Designing a minibinder against a MarR family transcriptional regulator from Bacillales

Target: MGGLSMNRREPVPPELYASLQDASRKLSTQTVFFHQAVAKSLGLNITDHKCLNIVLEMGRATAGQLAELTGLTTGAITSVINRLEKAGFVRRAKDPNDLRVVYVEPIPSNLQPLQDVFAPLGKAMAELYSRYSADELRLILDYLERSAHILARQTERLKG

Starting binder: SKEKERLKDELFRSLFSYIILKMFIEKYEKRGLKKSPNYKEAKKLAKKYWAEAEKLYTEVLKAN

Co-folded model of the target and the binder:
Amino acid sequence: MGGLSMNRREPVPPELYASLQDASRKLSTQTVFFHQAVAKSLGLNITDHKCLNIVLEMGRATAGQLAELTGLTTGAITSVINRLEKAGFVRRAKDPNDLRVVYVEPIPSNLQPLQDVFAPLGKAMAELYSRYSADELRLILDYLERSAHILARQTERLKG
Amino acid sequence: SKEKERLKDELFRSLFSYIILKMFIEKYEKRGLKKSPNYKEAKKLAKKYWAEAEKLYTEVLKAN
């Protein structure tokens, strides 16, 4: 089911197209910078942050999967997991179907450090949202969701 | 007011917690991991934080 069935039948004006693309690129850049700052404020080095993001994206991962995806040695991955576990971001859990398999998974009950970092951004975004009607916010939501799906498909295309 | 701003801060902490848990729940559902204790815990916490956010939202509207 497409969004609103309301298709835009006229071409987007070139100036508006260029403005949308420029704004999107700038937003993407700021998002990358923000996540780098998040890692730093949480006391995570670049490697720790990369591994945490992989675990969050996959829901859970083995040390072997982390080593493969990062190119790090198993010893380095063990050190990363130990730091993430000590910091309260992840825990080790055994696979009930094979007790030799140990997963690294996020700890949902330990959101406090993320709350401290992200809540001020959430408050600032809520102030921004208050400048729009609910119908306008629904349009923005539709745009964001469709944009994310397009980017995901384009990312997969480049992987082959 | 300071009380209204304090309530807003608490509201957005609860909303953020809910949003992250919802994303986590969705990834587990997509991967067929609904039987995981981690999934069940996230579902409980999401309900708790949503209820908290609804209460705080009402309090923010009444503040002043």

The site runs from a target helix bearing Gln115, Asp116 and Lys123, past a loop around Pro108, to a charged patch that includes Glu57, Arg60, Arg91 and Glu105. The 64-residue binder meets it with two helices and their connecting loop. All structures here are computed, so every effect on binding is a prediction rather than a measurement. Each variant is built on, and compared with, the best design so far, called the template.

1. Problem: With phenylalanine in place of Leu21 and tyrosine in place of Asn38, how does affinity compare with the template's? Solution: It is predicted to fall short. Leu21 rests on target Pro108 and Leu111, while Asn38 hydrogen-bonds to target Arg91 and the Pro106 backbone. The variant has no reliable docked position, perhaps because one or both rings crowd this surface.

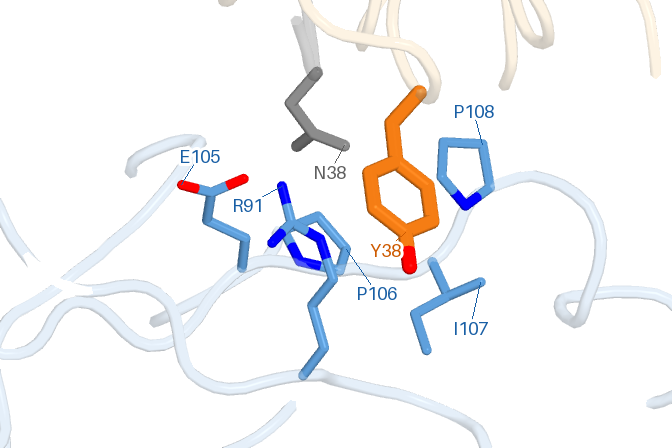
Tyrosine (orange) in place of Asn38 (gray), with target Arg91 and Glu105 through Pro108 (blue). Only one of the repeated predictions is pictured each time, with dashes for its possible hydrogen bonds; only those that persist from model to model count as bonds in the text.

2. Problem: Weaker or stronger: the binder with glutamine in place of Leu33? Solution: Neither, by prediction, so the template stands. Leucine in the binder's loop lies against target Arg60, which glutamine only grazes, suggesting that this packing matters little.

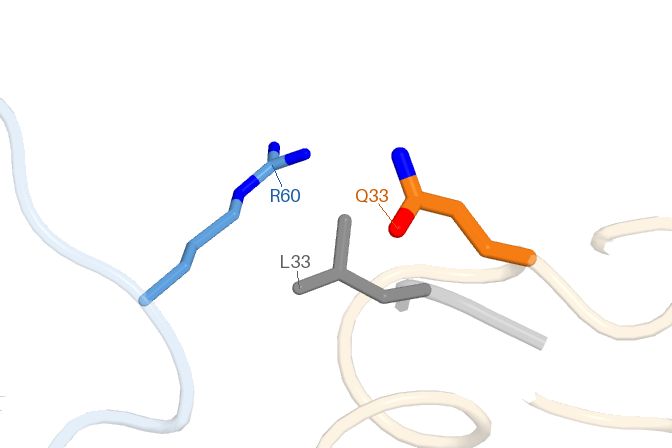
Glutamine in place of Leu33, with target Arg60.

3. Problem: Is alanine in place of Ser17 expected to enhance or reduce affinity? Solution: It is expected to enhance it greatly, and this becomes the template. Serine in the first helix hydrogen-bonds to target Gln115, whereas alanine just brushes target Leu111 and Gln115. Binder Arg13 gains packing and a backbone hydrogen bond with that glutamine, so removing the hydroxyl may let the helix settle more snugly.

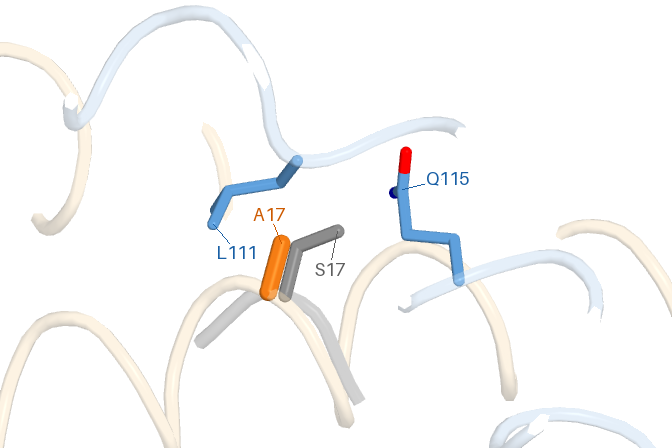
Alanine in place of Ser17, with target Leu111 and Gln115.

4. Problem: Are valine in place of Ala17 and tryptophan in place of Glu41 likely to make the binder stickier? Solution: No, likely far less sticky. No dependable binding arrangement emerges. Tryptophan cannot reproduce Glu41's salt bridge to target Arg91, and valine may be too bulky beside target Gln115; either could be responsible.

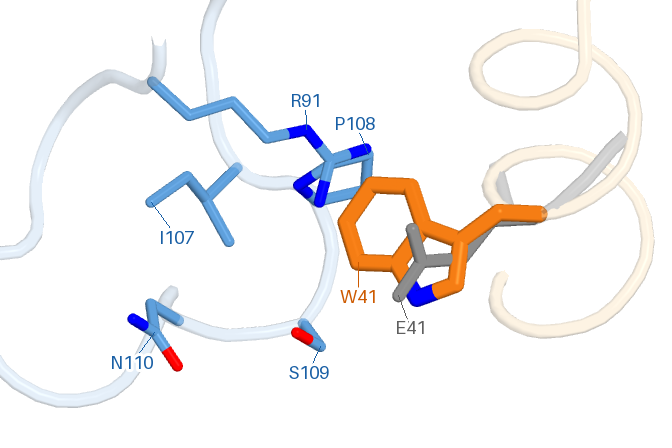
Tryptophan in place of Glu41, overlaid on the template's pose, with target Arg91 and Ile107 through Asn110.

5. Problem: How does the variant with arginine in place of Met23 and tyrosine in place of Leu45 compare in affinity? Solution: It is predicted to outperform the template, and both swaps carry forward. Met23 has no consistent partner, but arginine forms a salt bridge with target Glu57. In the second helix, tyrosine keeps leucine's contact with target Ser109, though not Pro108. The new charge pair may help, but neither swap is tested alone.

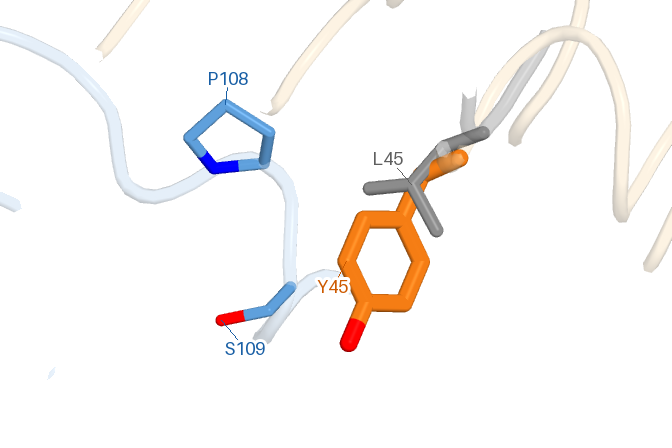
Tyrosine in place of Leu45, with target Pro108 and Ser109.

6. Problem: Weaker or stronger: the binder with tyrosine in place of Phe16 and aspartate in place of Ser36? Solution: Stronger, as modelled, and both join the template. Either ring lies against target Leu114, Gln115 and Phe118. In the loop, serine hardly reaches target Glu105, while aspartate pairs with target Arg60. That attraction may outweigh repulsion from the nearby glutamate, though the tyrosine could also contribute.

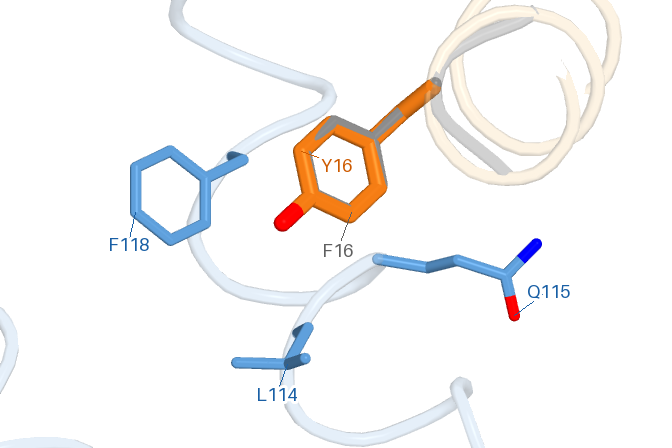
Tyrosine in place of Phe16, with target Leu114, Gln115 and Phe118.

7. Problem: Are aspartate in place of Asn38 and leucine in place of Tyr45 expected to enhance or reduce affinity? Solution: They are expected to reduce it sharply. Aspartate forms a salt bridge with target Arg91, but its side chain cannot donate a hydrogen bond to the target's Pro106 backbone, and it brings negative charge near target Glu105. Leucine also loses the contact tyrosine now makes with target Pro108. Both swaps may cost something.

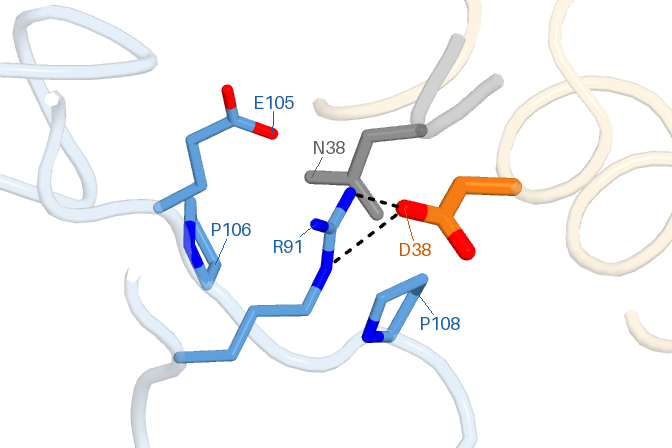
Aspartate in place of Asn38, with target Arg91, Glu105, Pro106 and Pro108.

8. Problem: Are tyrosine in place of Arg23 and aspartate in place of Tyr28 likely to make the binder stickier? Solution: No, likely less sticky. The new tyrosine leans on target Glu57, which Arg23 only skims in this template. Aspartate pairs with target Arg60 but gives up Tyr28's packing and its hydrogen bonds to target Gly59 and Glu105, possibly a poor trade.

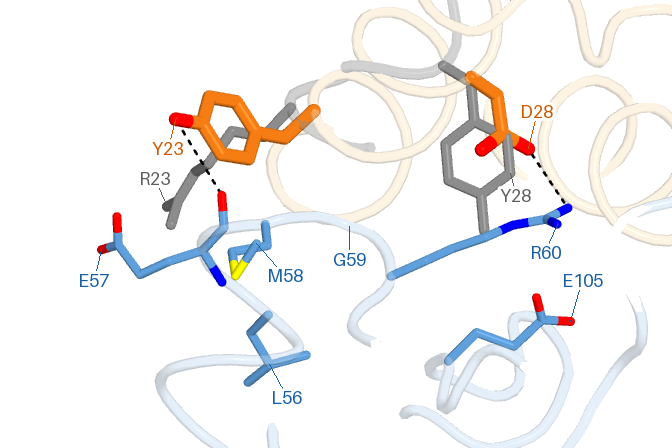
Aspartate in place of Tyr28 and tyrosine in place of Arg23, with target Leu56 through Arg60 and Glu105.

9. Problem: With glutamine in place of Lys27 and lysine in place of Arg31, how does affinity compare? Solution: It closely matches the template's in the prediction, and neither swap is kept. Position 27 still touches target Met58, and position 31 still hydrogen-bonds to that residue's backbone, which may explain the tolerance.

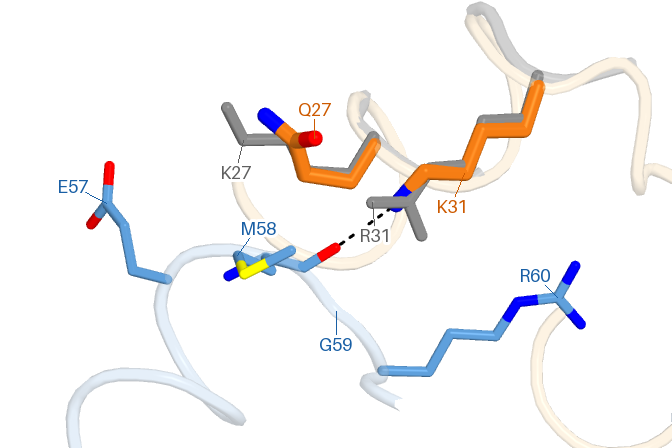
Glutamine in place of Lys27 and lysine in place of Arg31, with target Glu57 through Arg60.

10. Problem: Weaker or stronger: the binder with lysine in place of Arg13? Solution: Neither, as computed, so arginine stays. Lysine, also long and positive, preserves the salt bridge to target Asp116 and the packing against target Gln115 and Ala119.

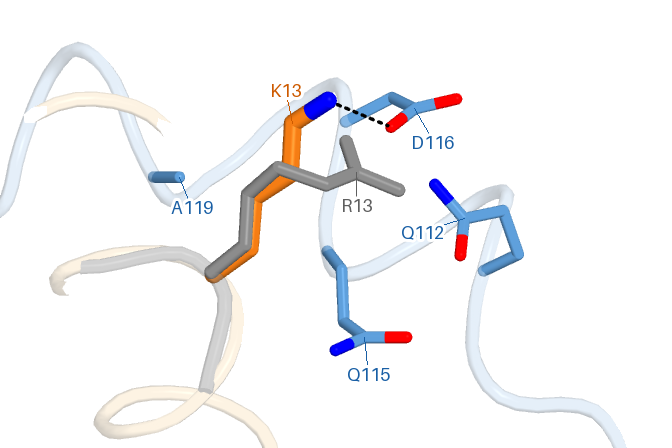
Lysine in place of Arg13, with target Gln115, Asp116 and Ala119.

11. Problem: Is asparagine in place of Arg13 expected to enhance or reduce affinity? Solution: It is expected to reduce it greatly. The backbone hydrogen bond to target Gln115 survives, but the salt bridge and packing vanish. Taken with the lysine result, this suggests that reach and positive charge matter here.

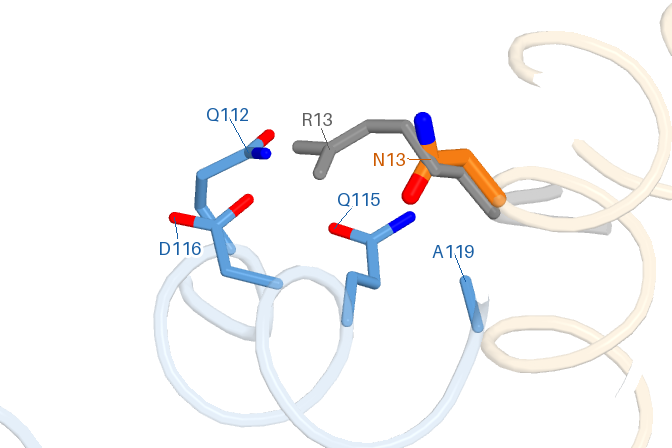
Asparagine in place of Arg13, with target Gln115, Asp116 and Ala119.

12. Problem: Are arginine in place of Phe24 and glutamate in place of Asn38 likely to make the binder stickier? Solution: No, likely much less sticky. Phe24 sits against target Leu56 and Pro106; arginine pairs with target Glu105 but approaches the target's positive Arg91. Glutamate abandons Asn38's hydrogen bonds and touches target Ala93 instead. The new salt bridge apparently cannot compensate.

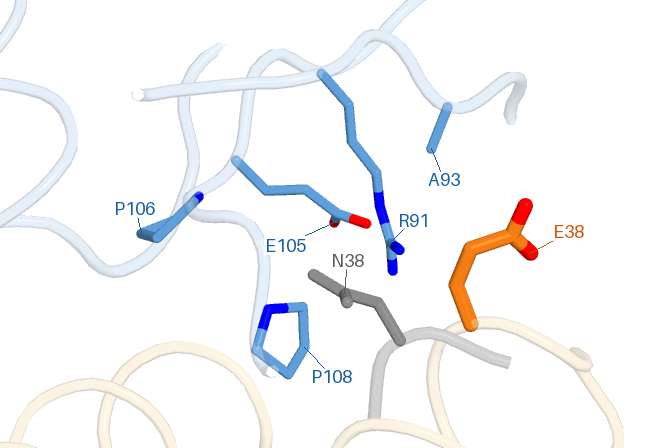
Glutamate in place of Asn38, with target Arg91, Ala93, Glu105 and Pro106.

13. Problem: How does the variant with asparagine in place of Tyr45 compare in affinity? Solution: It is predicted to fall far short of the template. Tyrosine covers target Pro108 and Ser109, which asparagine scarcely reaches. Contacts with target Met58, Gly59 and Arg60 also disappear, so a large side chain here may steady the wider interface.

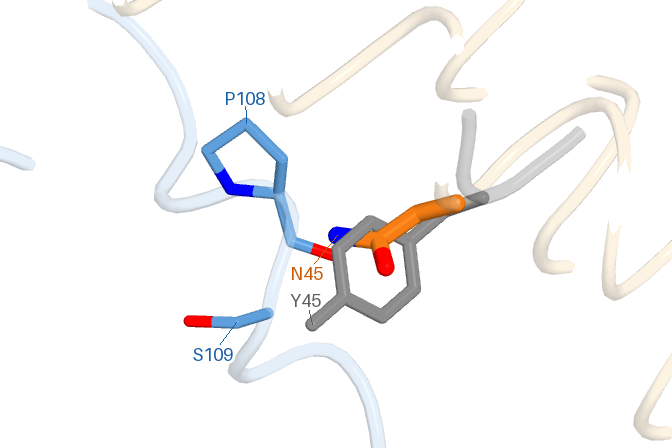
Asparagine in place of Tyr45, with target Pro108 and Ser109.

14. Problem: Weaker or stronger: the binder with tyrosine in place of Glu5? Solution: Weaker, by prediction. Near the start of the first helix, a salt bridge to target Lys123 gives way to simple packing, suggesting that this lysine prefers an acidic partner.

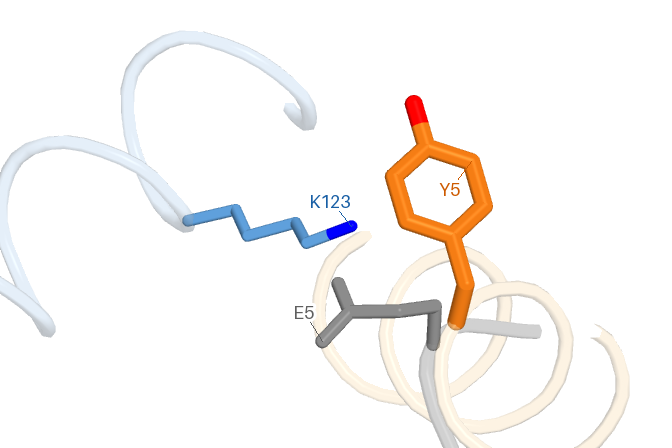
Tyrosine in place of Glu5, with target Lys123.

15. Problem: Are histidine in place of Arg13 and glutamine in place of Asn38 expected to enhance or reduce affinity? Solution: A large reduction is expected. Histidine offers target Asp116 a hydrogen bond instead of a salt bridge. Glutamine, one carbon longer than asparagine, bonds to target Arg91 and Glu105 but loses target Pro106 and Pro108. Either loss could matter.

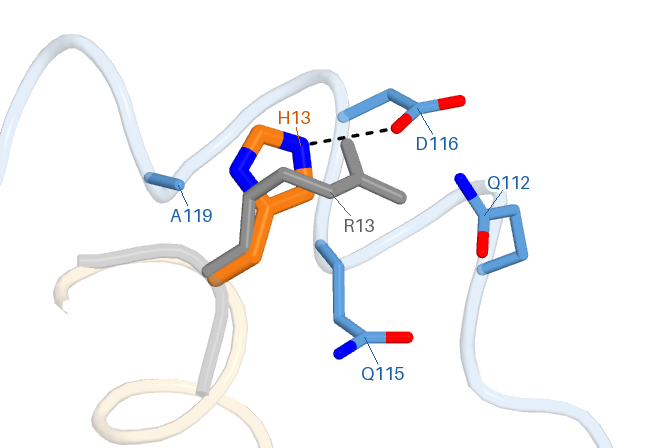
Histidine in place of Arg13, with target Gln115, Asp116 and Ala119.

16. Problem: Is valine in place of Phe24 likely to make the binder stickier? Solution: Yes, likely stickier, and this becomes the template. Valine keeps the contact with target Pro106 and exchanges target Leu56 for Gly59. A compact nonpolar group may fit better, even though binder Tyr28 loses its hydrogen bond to that glycine.

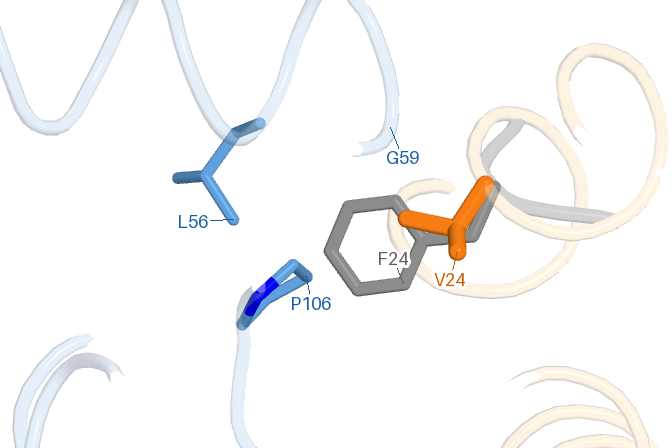
Valine in place of Phe24, with target Leu56, Gly59 and Pro106.

17. Problem: With threonine in place of Ile20 and aspartate in place of Asn38, how does affinity compare? Solution: It is predicted to fall short of the template's. Isoleucine lightly brushes target Leu56 and Leu111, whereas threonine rests on target Pro106. Aspartate again pairs with target Arg91, sits near target Glu105 and loses asparagine's bond to the target backbone. Binder Arg23 also loses its salt bridge, so the cause may be shared.

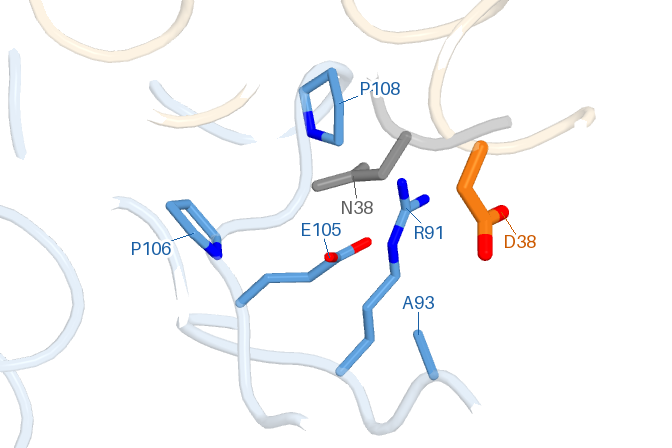
Aspartate in place of Asn38, with target Arg91, Ala93, Glu105 and Pro106.

The best design is variant 16, predicted to bind far better than the start. It carries Tyr16, Ala17, Arg23, Val24, Asp36 and Tyr45.

Final binder: SKEKERLKDELFRSLYAYIILKRVIEKYEKRGLKKDPNYKEAKKYAKKYWAEAEKLYTEVLKAN

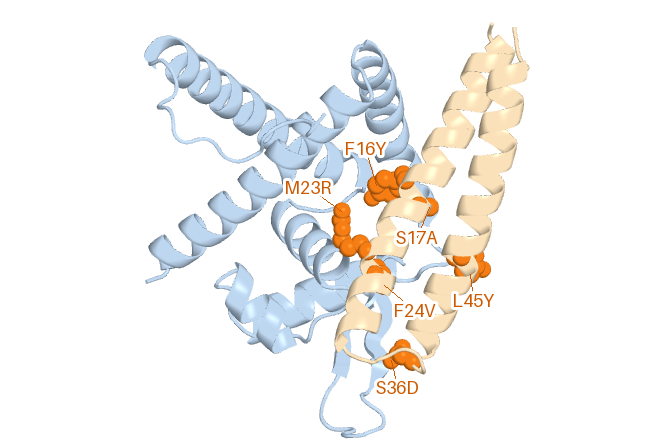
The final complex, with the target pale blue, the binder pale orange and side chains that differ from the start as orange spheres.

Along the target helix, the predictions favor an acid at binder position 5, a long positive side chain at 13 and a small alanine at 17. Binder Asp9 adds a salt bridge and rings at 12 and 16 supply packing, though the need for these is untested. Around target Pro106 and Pro108, the predictions favor compact valine at binder position 24 and a large residue such as tyrosine at 45.

Paired swaps give less certain support to binder Leu21, Arg23, Tyr28, Asp36, Asn38 and Glu41. Asn38 is never changed alone, but every variant replacing it fares worse, plausibly because its short, neutral amide both donates and accepts hydrogen bonds between opposite target charges. Binder positions 27, 31 and 33 tolerate the swaps tried. The predictions discourage short polar residues at 13 and 45, combining extra bulk at 17 and 41 or at 21 and 38, and sacrificing packing and hydrogen bonds merely to gain a salt bridge.